The binder in this study covered a largely nonpolar patch on a Clostridium protein that contains a cyanophage baseplate Pam3 plug gp18 domain. The patch was built from strands and a helix, bordered by more polar loops. Structures and outcomes here all came from computational prediction, and none was confirmed by experiment.

Target sequence: MGIIPIYADEIPYSFEIELSKKIYTLEFNYNYIFDFFTVTLKLNKEVLVEDEKLVLNQQLFKELSKDIEGFEDEKFPEEILISVSSNGDDTRIGMDNFGDTVQLYYVTKEDLKEVLKNV

Starting binder, a 64-residue minibinder: MSKFDFDFDPTDPEDIEKLLEIMKERGASEKIIEKAEYMAEILEKTNDIKKRILAIAFFNIILN

Predicted structure:
Amino acid sequence: MGIIPIYADEIPYSFEIELSKKIYTLEFNYNYIFDFFTVTLKLNKEVLVEDEKLVLNQQLFKELSKDIEGFEDEKFPEEILISVSSNGDDTRIGMDNFGDTVQLYYVTKEDLKEVLKNV
Amino acid sequence: MSKFDFDFDPTDPEDIEKLLEIMKERGASEKIIEKAEYMAEILEKTNDIKKRILAIAFFNIILN
């Protein structure tokens, strides 16, 4: 697993990232009225998810990663993307903590296998 | 467990308690319930960020 570096005061911006051997674009935006961030996921100029709200401790793209029959859609990353706080006092993601005590993590299938092995 | 899609927080003990009740009501196996209780204990008692991330990921997976 690792951190996807975030510079909250520089949002809006986008960058390319390799996930599950594909090159995706993550595009970040900020709502200054309600103090929350959104992310757009793109693959080969196709928008897979537009403006999904970043919520602390919630996996990104989980509802949209499956087709209508519930099968995993191969267009989506295999990694789990989750914002997690290193500080017990954070209850949400905002400009005051995103990229600081709240980081965006990617979790691989290999990381999850180790958790399942110990049970 | 669609009723927790947007508001479930694995780090909130009340949300965990509600999830465990729902799992028991729906006849989830004791093995899955015991694993969920173990992951909840990790979130309660450890400051190891890697273990916490994996526990949070576990709860996100079982809610799908």
């Amino acid at each position: 697993m690792g951190i996807i570096p975030i510079y909250a005061d520089e949002i809006p911006y986008s960058f390319e990232i390799e996930l599950s051997k594909k090159i995706y674009t993550l595009e970040f935006n900020y709502n200054y009225i309600f103090d929350f961030f959104t992310v757009t996921l793109k693959l080969n100029k196709e928008v897979l998810v537009e403006d999904e709200k970043l919520v602390l401790n919630q996996q990104l793209f989980k509802e949209l990663s499956k087709d209508i029959e519930g099968f995993e859609d191969e267009k989506f990353p295999e990694e789990i993307l989750i914002s997690v706080s290193s500080n017990g006092d954070d209850t949400r993601i905002g400009m005051d903590n995103f990229g600081d005590t709240v980081q965006l993590y990617y979790v691989t299938k290999e990381d999850l296998k180790e958790v399942l092995k110990n049970v | 467990m669609s009723k927790f899609d947007f508001d479930f927080d694995p780090t909130d003990p009340e949300d965990i308690e509600k999830l465990l009740e729902i799992m028991k009501e729906r006849g989830a196996s004791e093995k899955i319930i015991e694993k969920a209780e173990y992951m909840a204990e990790i979130l309660e008692k450890t400051n190891d960020i890697k273990k916490r991330i994996l526990a949070i990921a576990f709860f996100n997976i079982i809610l799908n």

At the start, the binder's helix 3 lay across the target's Met1, strand residues Ile80, Ile82, Val84 and Tyr105, and helical Leu112 and Val115. Binder Asn60 hydrogen-bonded to the backbone of target Asn57 and Gln59. Helix 2 reached target Val115, and the binder's N-terminal loop met target Asn57 and Gln58. Each variant was made from the baseline, the best design so far, and compared with it.

## Variant 1: F6K/F8S

With F6K/F8S in the N-terminal loop, predicted affinity was essentially unchanged, and the baseline stayed. Binder Phe6 had made a backbone hydrogen bond to target Gln58, whereas Lys6 had no lasting contact. Ser8 only grazed Gln58, as Phe8 had. Neither aromatic ring seemed important in this pose.

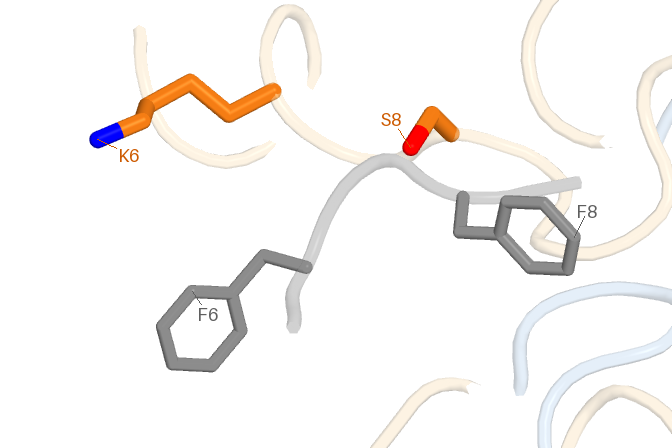
F6K/F8S with the old binder laid onto the new pose, old side chains gray and new ones orange; no target residue, otherwise blue, is near enough to draw. Dashes in these pictures mark polar contacts in a single prediction; the text counts only contacts that most of the models share.

## Variant 2: K35M/A57E

K35M in helix 2 and A57E in helix 3 came out far behind in the prediction. Binder Met35 lost lysine's faint contact with target Leu116 and Val119. Ala57 had brushed target Ile82 and Leu112, while Glu57 pressed against Ile80 and Leu112. The binder shifted, and its Asp9 and Thr11 lost their hydrogen bonds to target Asn57. Placing a carboxylate among nonpolar side chains was the likely cost.

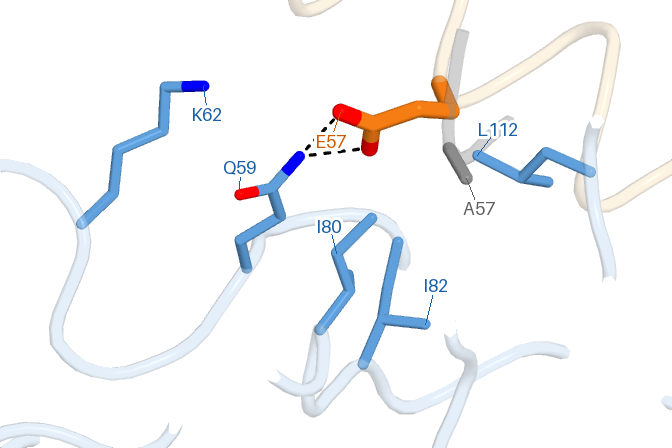
A57E beside target Gln59, Lys62, Ile80, Ile82 and Leu112.

## Variant 3: P10H/D12T

The loop replacements P10H/D12T scored above the baseline and were carried forward. Binder Pro10 had grazed target Asn57, but neither His10 nor Thr12 held a steady contact. The pose moved: binder Phe8 settled against target Asn57, and Lys35 and Tyr38 against Leu116, while Thr11 lost its hydrogen bond. The benefit was probably indirect, perhaps because removing the proline let the loop rearrange.

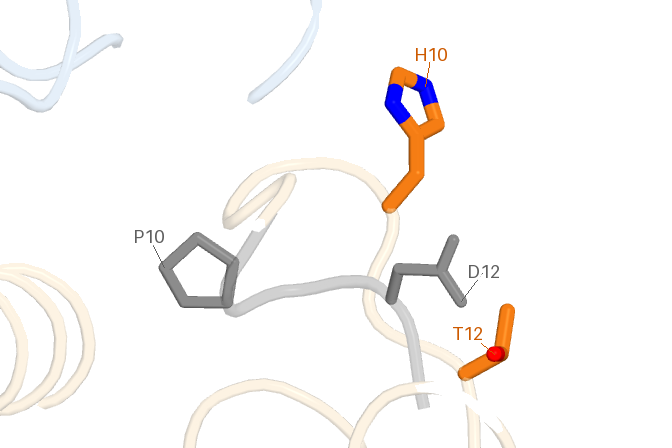
P10H/D12T with the old binder laid onto the new pose and no target residue close enough to draw.

## Variant 4: I53A/I61L

Predicted affinity was lower with I53A/I61L, both in helix 3. Binder Ile53 had spanned target Met1, Val84 and Tyr105, and the shorter alanine no longer reached Met1. Leu61 kept isoleucine's contact with target Ile80 and added a backbone hydrogen bond to Lys62. An underfilled site at position 53 was plausible, although the leucine could also have contributed.

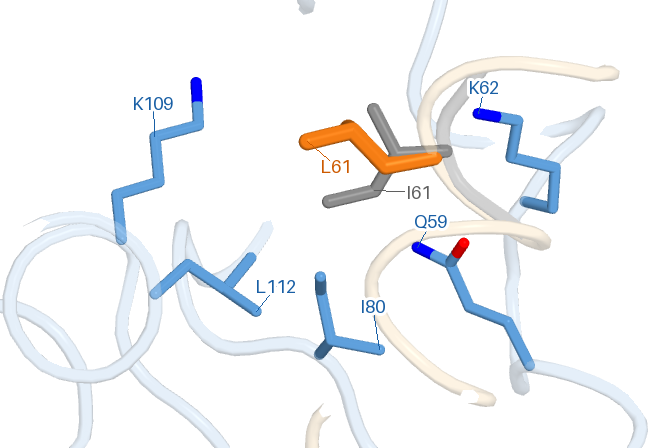
I61L among target Gln59, Lys62, Ile80, Lys109 and Leu112.

## Variant 5: E34Y/K35I

In helix 2, E34Y/K35I scored below the baseline. Binder Tyr34 barely reached target Val119, like the glutamate before it, and Ile35 lay against Leu116 and Val119, as lysine had. However, binder Tyr38 and Met39 lost Leu116. The more hydrophobic pair found no new partners and may have disturbed how the helix sat.

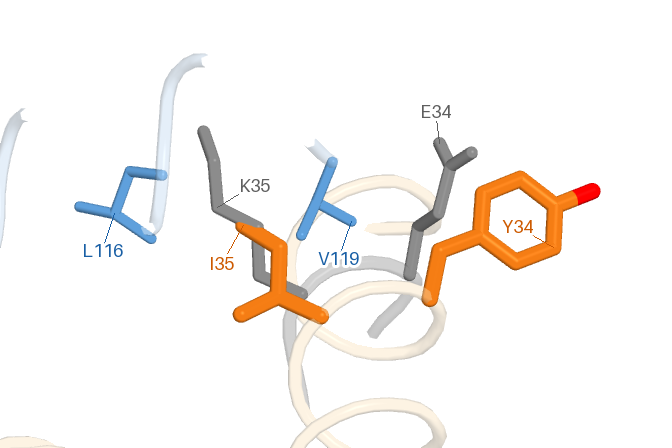
E34Y/K35I next to target Leu116 and Val119.

## Variant 6: F8S/I53V

Combining F8S in the loop with I53V in helix 3 left the variant behind in the prediction. Binder Val53 retained isoleucine's partners, target Met1, Val84 and Tyr105. Ser8 gave up phenylalanine's packing on target Asn57 and only skimmed Val55, and the shifted binder lost Asp9's hydrogen bond to Asn57. Unlike in variant 1, Phe8 now had a real contact to lose, making F8S the likelier cause.

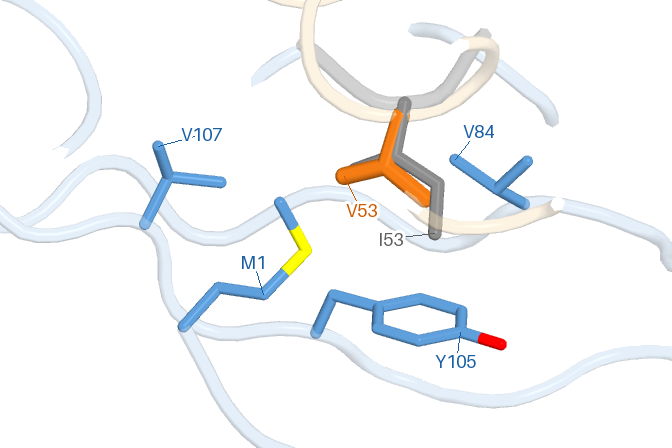
I53V with target Met1, Val84, Tyr105 and Val107.

## Variant 7: F8D/E34K

F8D/E34K, in the loop and helix 2, also lowered predicted affinity. Binder Asp8 left target Asn57 and only brushed Lys53 and Val55, while Lys34 lost glutamate's slight contact with Val119. The pose shifted, and binder Asp9 again lost its hydrogen bond. Both variants suggested that a small polar side chain could not replace the ring's broad contact with Asn57.

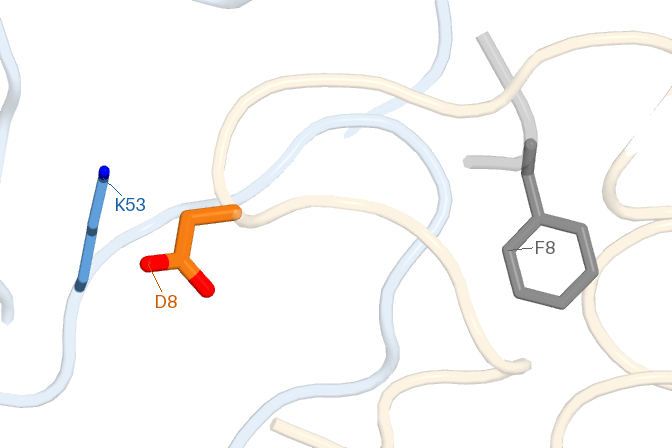
F8D near target Lys53, with the old binder laid onto the new pose.

## Variant 8: A57E/F58Y

The neighboring helix 3 replacements A57E/F58Y scored far below the baseline. Binder position 57 exchanged target Val107 for Ile80, and position 58 exchanged Leu116 for Val115. Binder Tyr38 and Met39 also came off Leu116. This second large loss involving Glu57 supported the idea that the nonpolar strands disfavored a charge, though tyrosine's hydroxyl may have added to the cost.

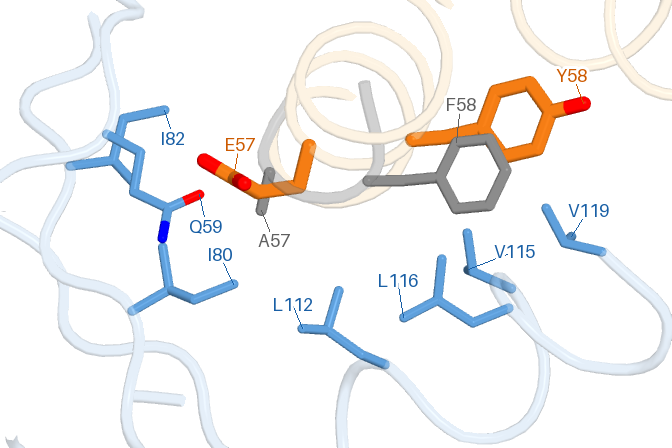
A57E/F58Y with target residues including Ile80, Ile82, Leu112, Val115 and Leu116.

## Variant 9: I56L/I62V

I56L/I62V, a conservative pair in helix 3, came out behind in the prediction. Binder Leu56 kept isoleucine's contacts with target Asn57 and Val84, and Val62 grazed Val119 where Ile62 had held no contact. Yet the binder moved, and its Lys35 and Tyr38 left Leu116. Side-chain shape evidently could matter even when the chemistry stayed similar.

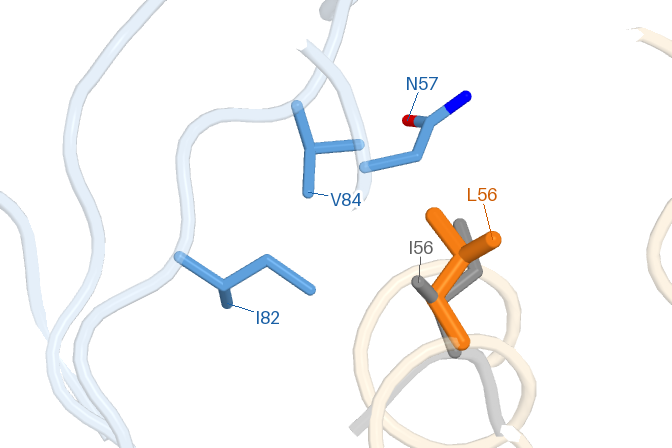
I56L beside target Asn57, Ile82 and Val84.

## Variant 10: D5P/T46S

Predicted affinity was higher with D5P/T46S, and this variant became the baseline. Both binder positions lay in loops, with no steady target contact before or after, so contacts did not explain the gain. Proline restricts the backbone and might have steadied the N-terminal loop, but its effect could not be separated from the serine's.

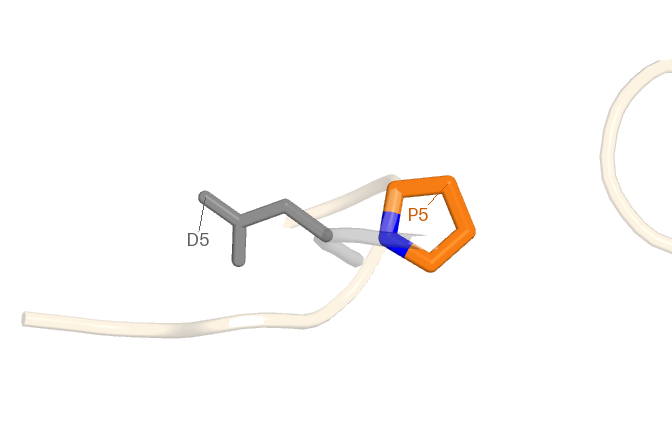
D5P, with no target residue near enough to draw.

## Variant 11: T11I/K50E

T11I in the loop and K50E in helix 3 scored level with the baseline and were not kept. Binder position 11 stayed clear of the target, and Glu50 rested on target Met1 as lysine had. That contact probably relied on the side chain's carbon stem more than on its charge.

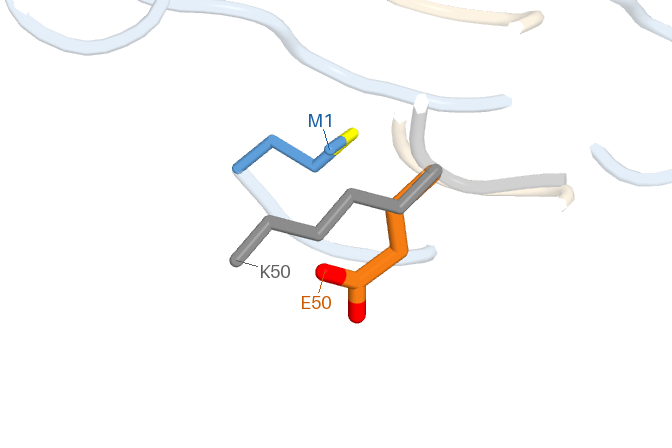
K50E next to target Met1.

## Variant 12: K50E/I56Y

The helix 3 pair K50E/I56Y scored below the baseline. Binder Glu50 still met target Met1. Tyr56 kept isoleucine's packing on target Asn57 and Val84 and added a hydrogen bond to Asn57, but binder Lys35 and Tyr38 lost Leu116. Since K50E had been tolerated in variant 11, the bulky tyrosine was the likelier problem, despite its new bond.

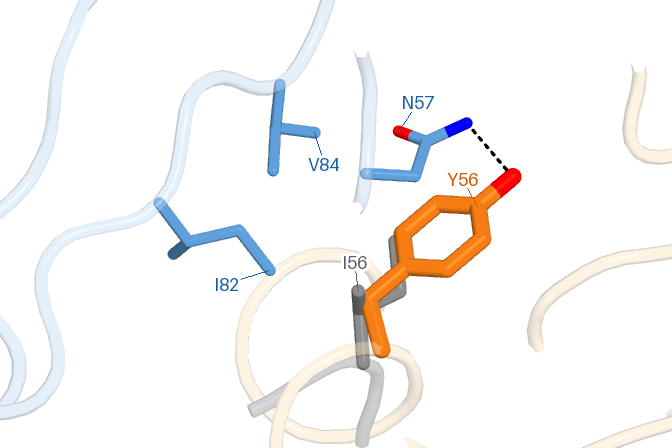
I56Y with target Asn57, Ile82 and Val84.

## Variant 13: I53V/L54A

I53V/L54A, again in helix 3, came out ahead in the prediction and became the baseline. Binder Val53 still covered target Met1, Val84 and Tyr105. Leu54 had touched target Met1, Asp111, Leu112 and Val115, of which alanine kept only Val115. Meanwhile, binder Tyr38 and Met39 gained Val115, and His10 hydrogen-bonded to the backbone of target Gly88. Trimming these side chains may have let the rest of the binder settle closer, though neither replacement was tested alone.

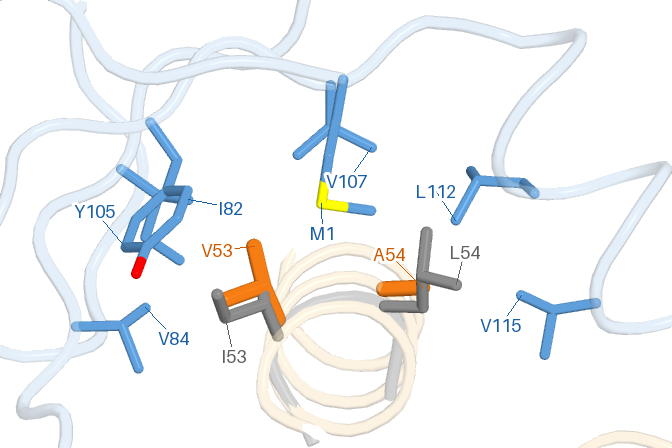
I53V/L54A with target residues including Met1, Val84, Tyr105, Leu112 and Val115.

## Variant 14: V53Y/I62L

With V53Y/I62L in helix 3, predicted affinity was much lower. No reliable pose emerged, so the new contacts could not be read. Binder Ile62 had held no steady target contact, whereas Val53 had sat against target Met1, Val84 and Tyr105. Tyrosine was probably too large for that site.

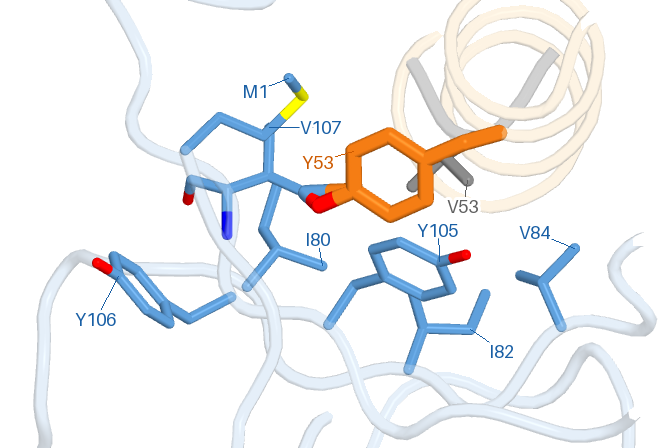
V53Y in an uncertain pose, with target residues including Met1, Ile82, Val84, Tyr105 and Val107.

## Variant 15: H10Q/N60S

H10Q in the loop and N60S in helix 3 fell far behind in the prediction. Binder Gln10 lost histidine's bond to target Gly88. Ser60 retained hydrogen bonds to target Gln59 and Lys62, but lost asparagine's bond to the Asn57 backbone and its packing on Gln58 and Gln59. Binder Asp9 also released Asn57. Serine was probably too short to span this loop, although the loss at position 10 may have shared the blame.

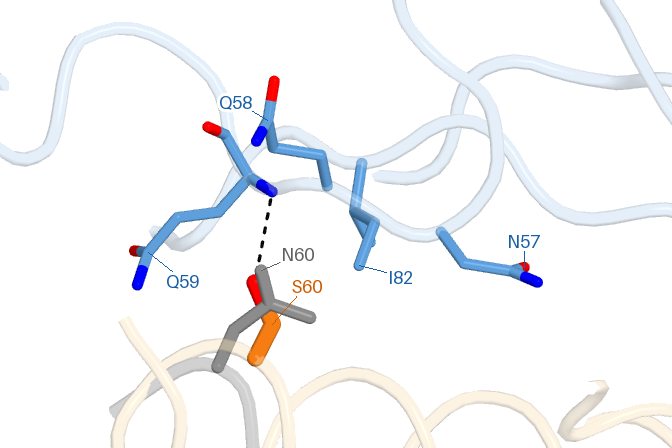
N60S beside target Asn57, Gln58, Gln59 and Ile82.

## Variant 16: F8Y/F58G

F8Y/F58G, in the loop and helix 3, scored far below the baseline. Binder Tyr8 still lay against target Asn57 and added a backbone hydrogen bond, but Asp9 and His10 lost their own bonds. Gly58 abandoned phenylalanine's contact with target Leu116 and barely reached Leu112. Glycine removes nonpolar surface and tends to destabilize helices, making it a plausible main cause.

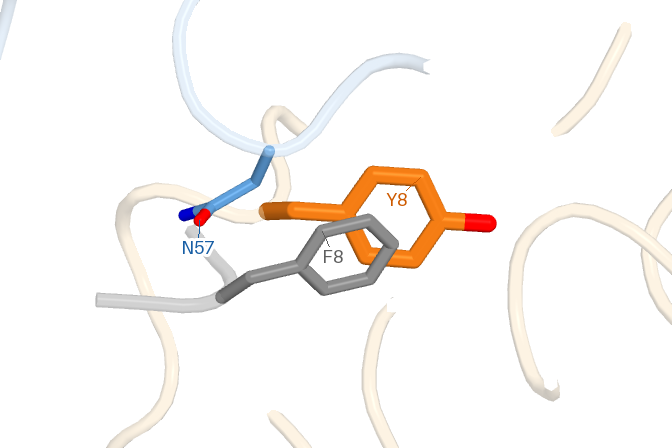
F8Y at target Asn57, with the old binder laid onto the new pose.

## Variant 17: F8W/L63F

The loop replacements F8W/L63F gave much lower predicted affinity. Binder Trp8 packed against target Asn57 as phenylalanine had, and Phe63, near the C-terminus, lost only leucine's faint contact with target Lys62. These small changes did not account for so large a drop.

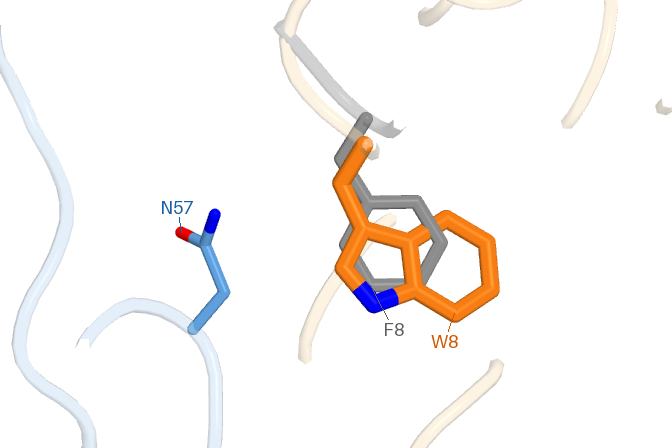
F8W next to target Asn57.

## Variant 18: E34K/L63K

E34K in helix 2 and L63K in the C-terminal loop came out behind in the prediction. Binder Glu34 had by now settled against target Val119, which Lys34 only grazed, and Lys63 lost leucine's light touch on target Lys62. Binder Asp9 lost target Asn57 and Gly88, and Ala57 lost Ile80. The added positive charge may have been unwelcome beside the target's lysines.

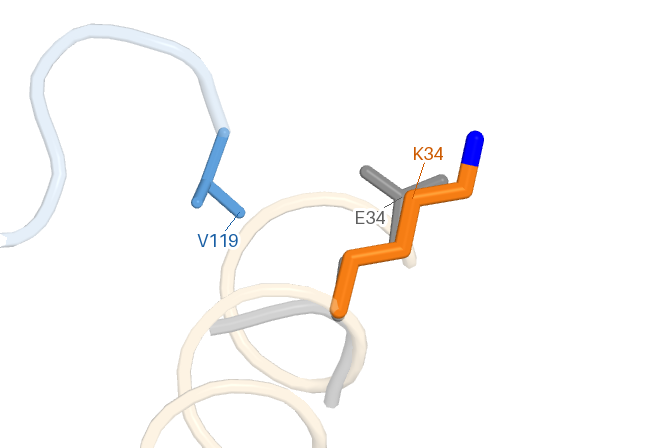
E34K near target Val119.

## The resulting design

Variant 13 was the best overall, carrying D5P/P10H/D12T/T46S/I53V/L54A. It scored far above the starting binder, with a confidently predicted interface.

Final sequence: MSKFPFDFDHTTPEDIEKLLEIMKERGASEKIIEKAEYMAEILEKSNDIKKRVAAIAFFNIILN

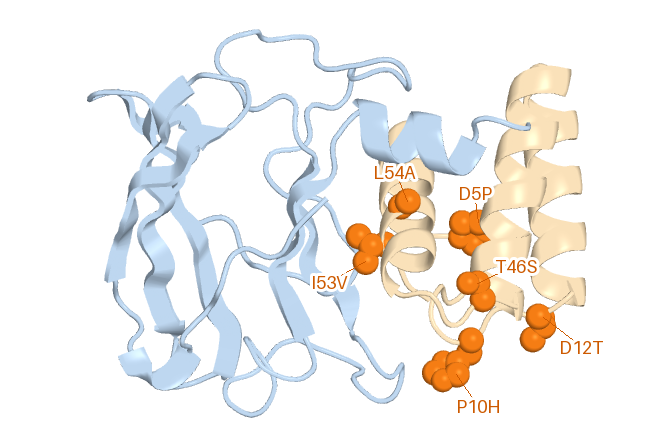
The whole final complex, with the target pale blue, the binder pale orange and the side chains that differ from the start as orange spheres.

The predictions favored a closely fitted, nonpolar face on the binder's helix 3, although paired replacements left individual preferences as inferences. Binder position 53 suited a medium branched side chain, valine or isoleucine, against target Met1, Val84 and Tyr105, and valine did well alongside Ala54. Ile56 covered target Val84, the small Ala57 fitted over Ile80 and Val107, and Ile61 rested on Ile80. Binder Phe58, together with Glu34, Lys35, Tyr38 and Met39 of helix 2, covered the target's Val115, Leu116 and Val119.

At the polar edge, the predictions favored binder Asn60 for bonding to the backbone of target Asn57 and Gln59. In the binder's loop, they favored Phe8 and Asp9 at target Asn57, and His10 at Gly88. They argued against glutamate at binder position 57, tyrosine at 53 or 56, glycine at 58, serine at 60, and small polar residues at 8 once the ring had found its place. A new hydrogen bond was not enough when contacts elsewhere gave way.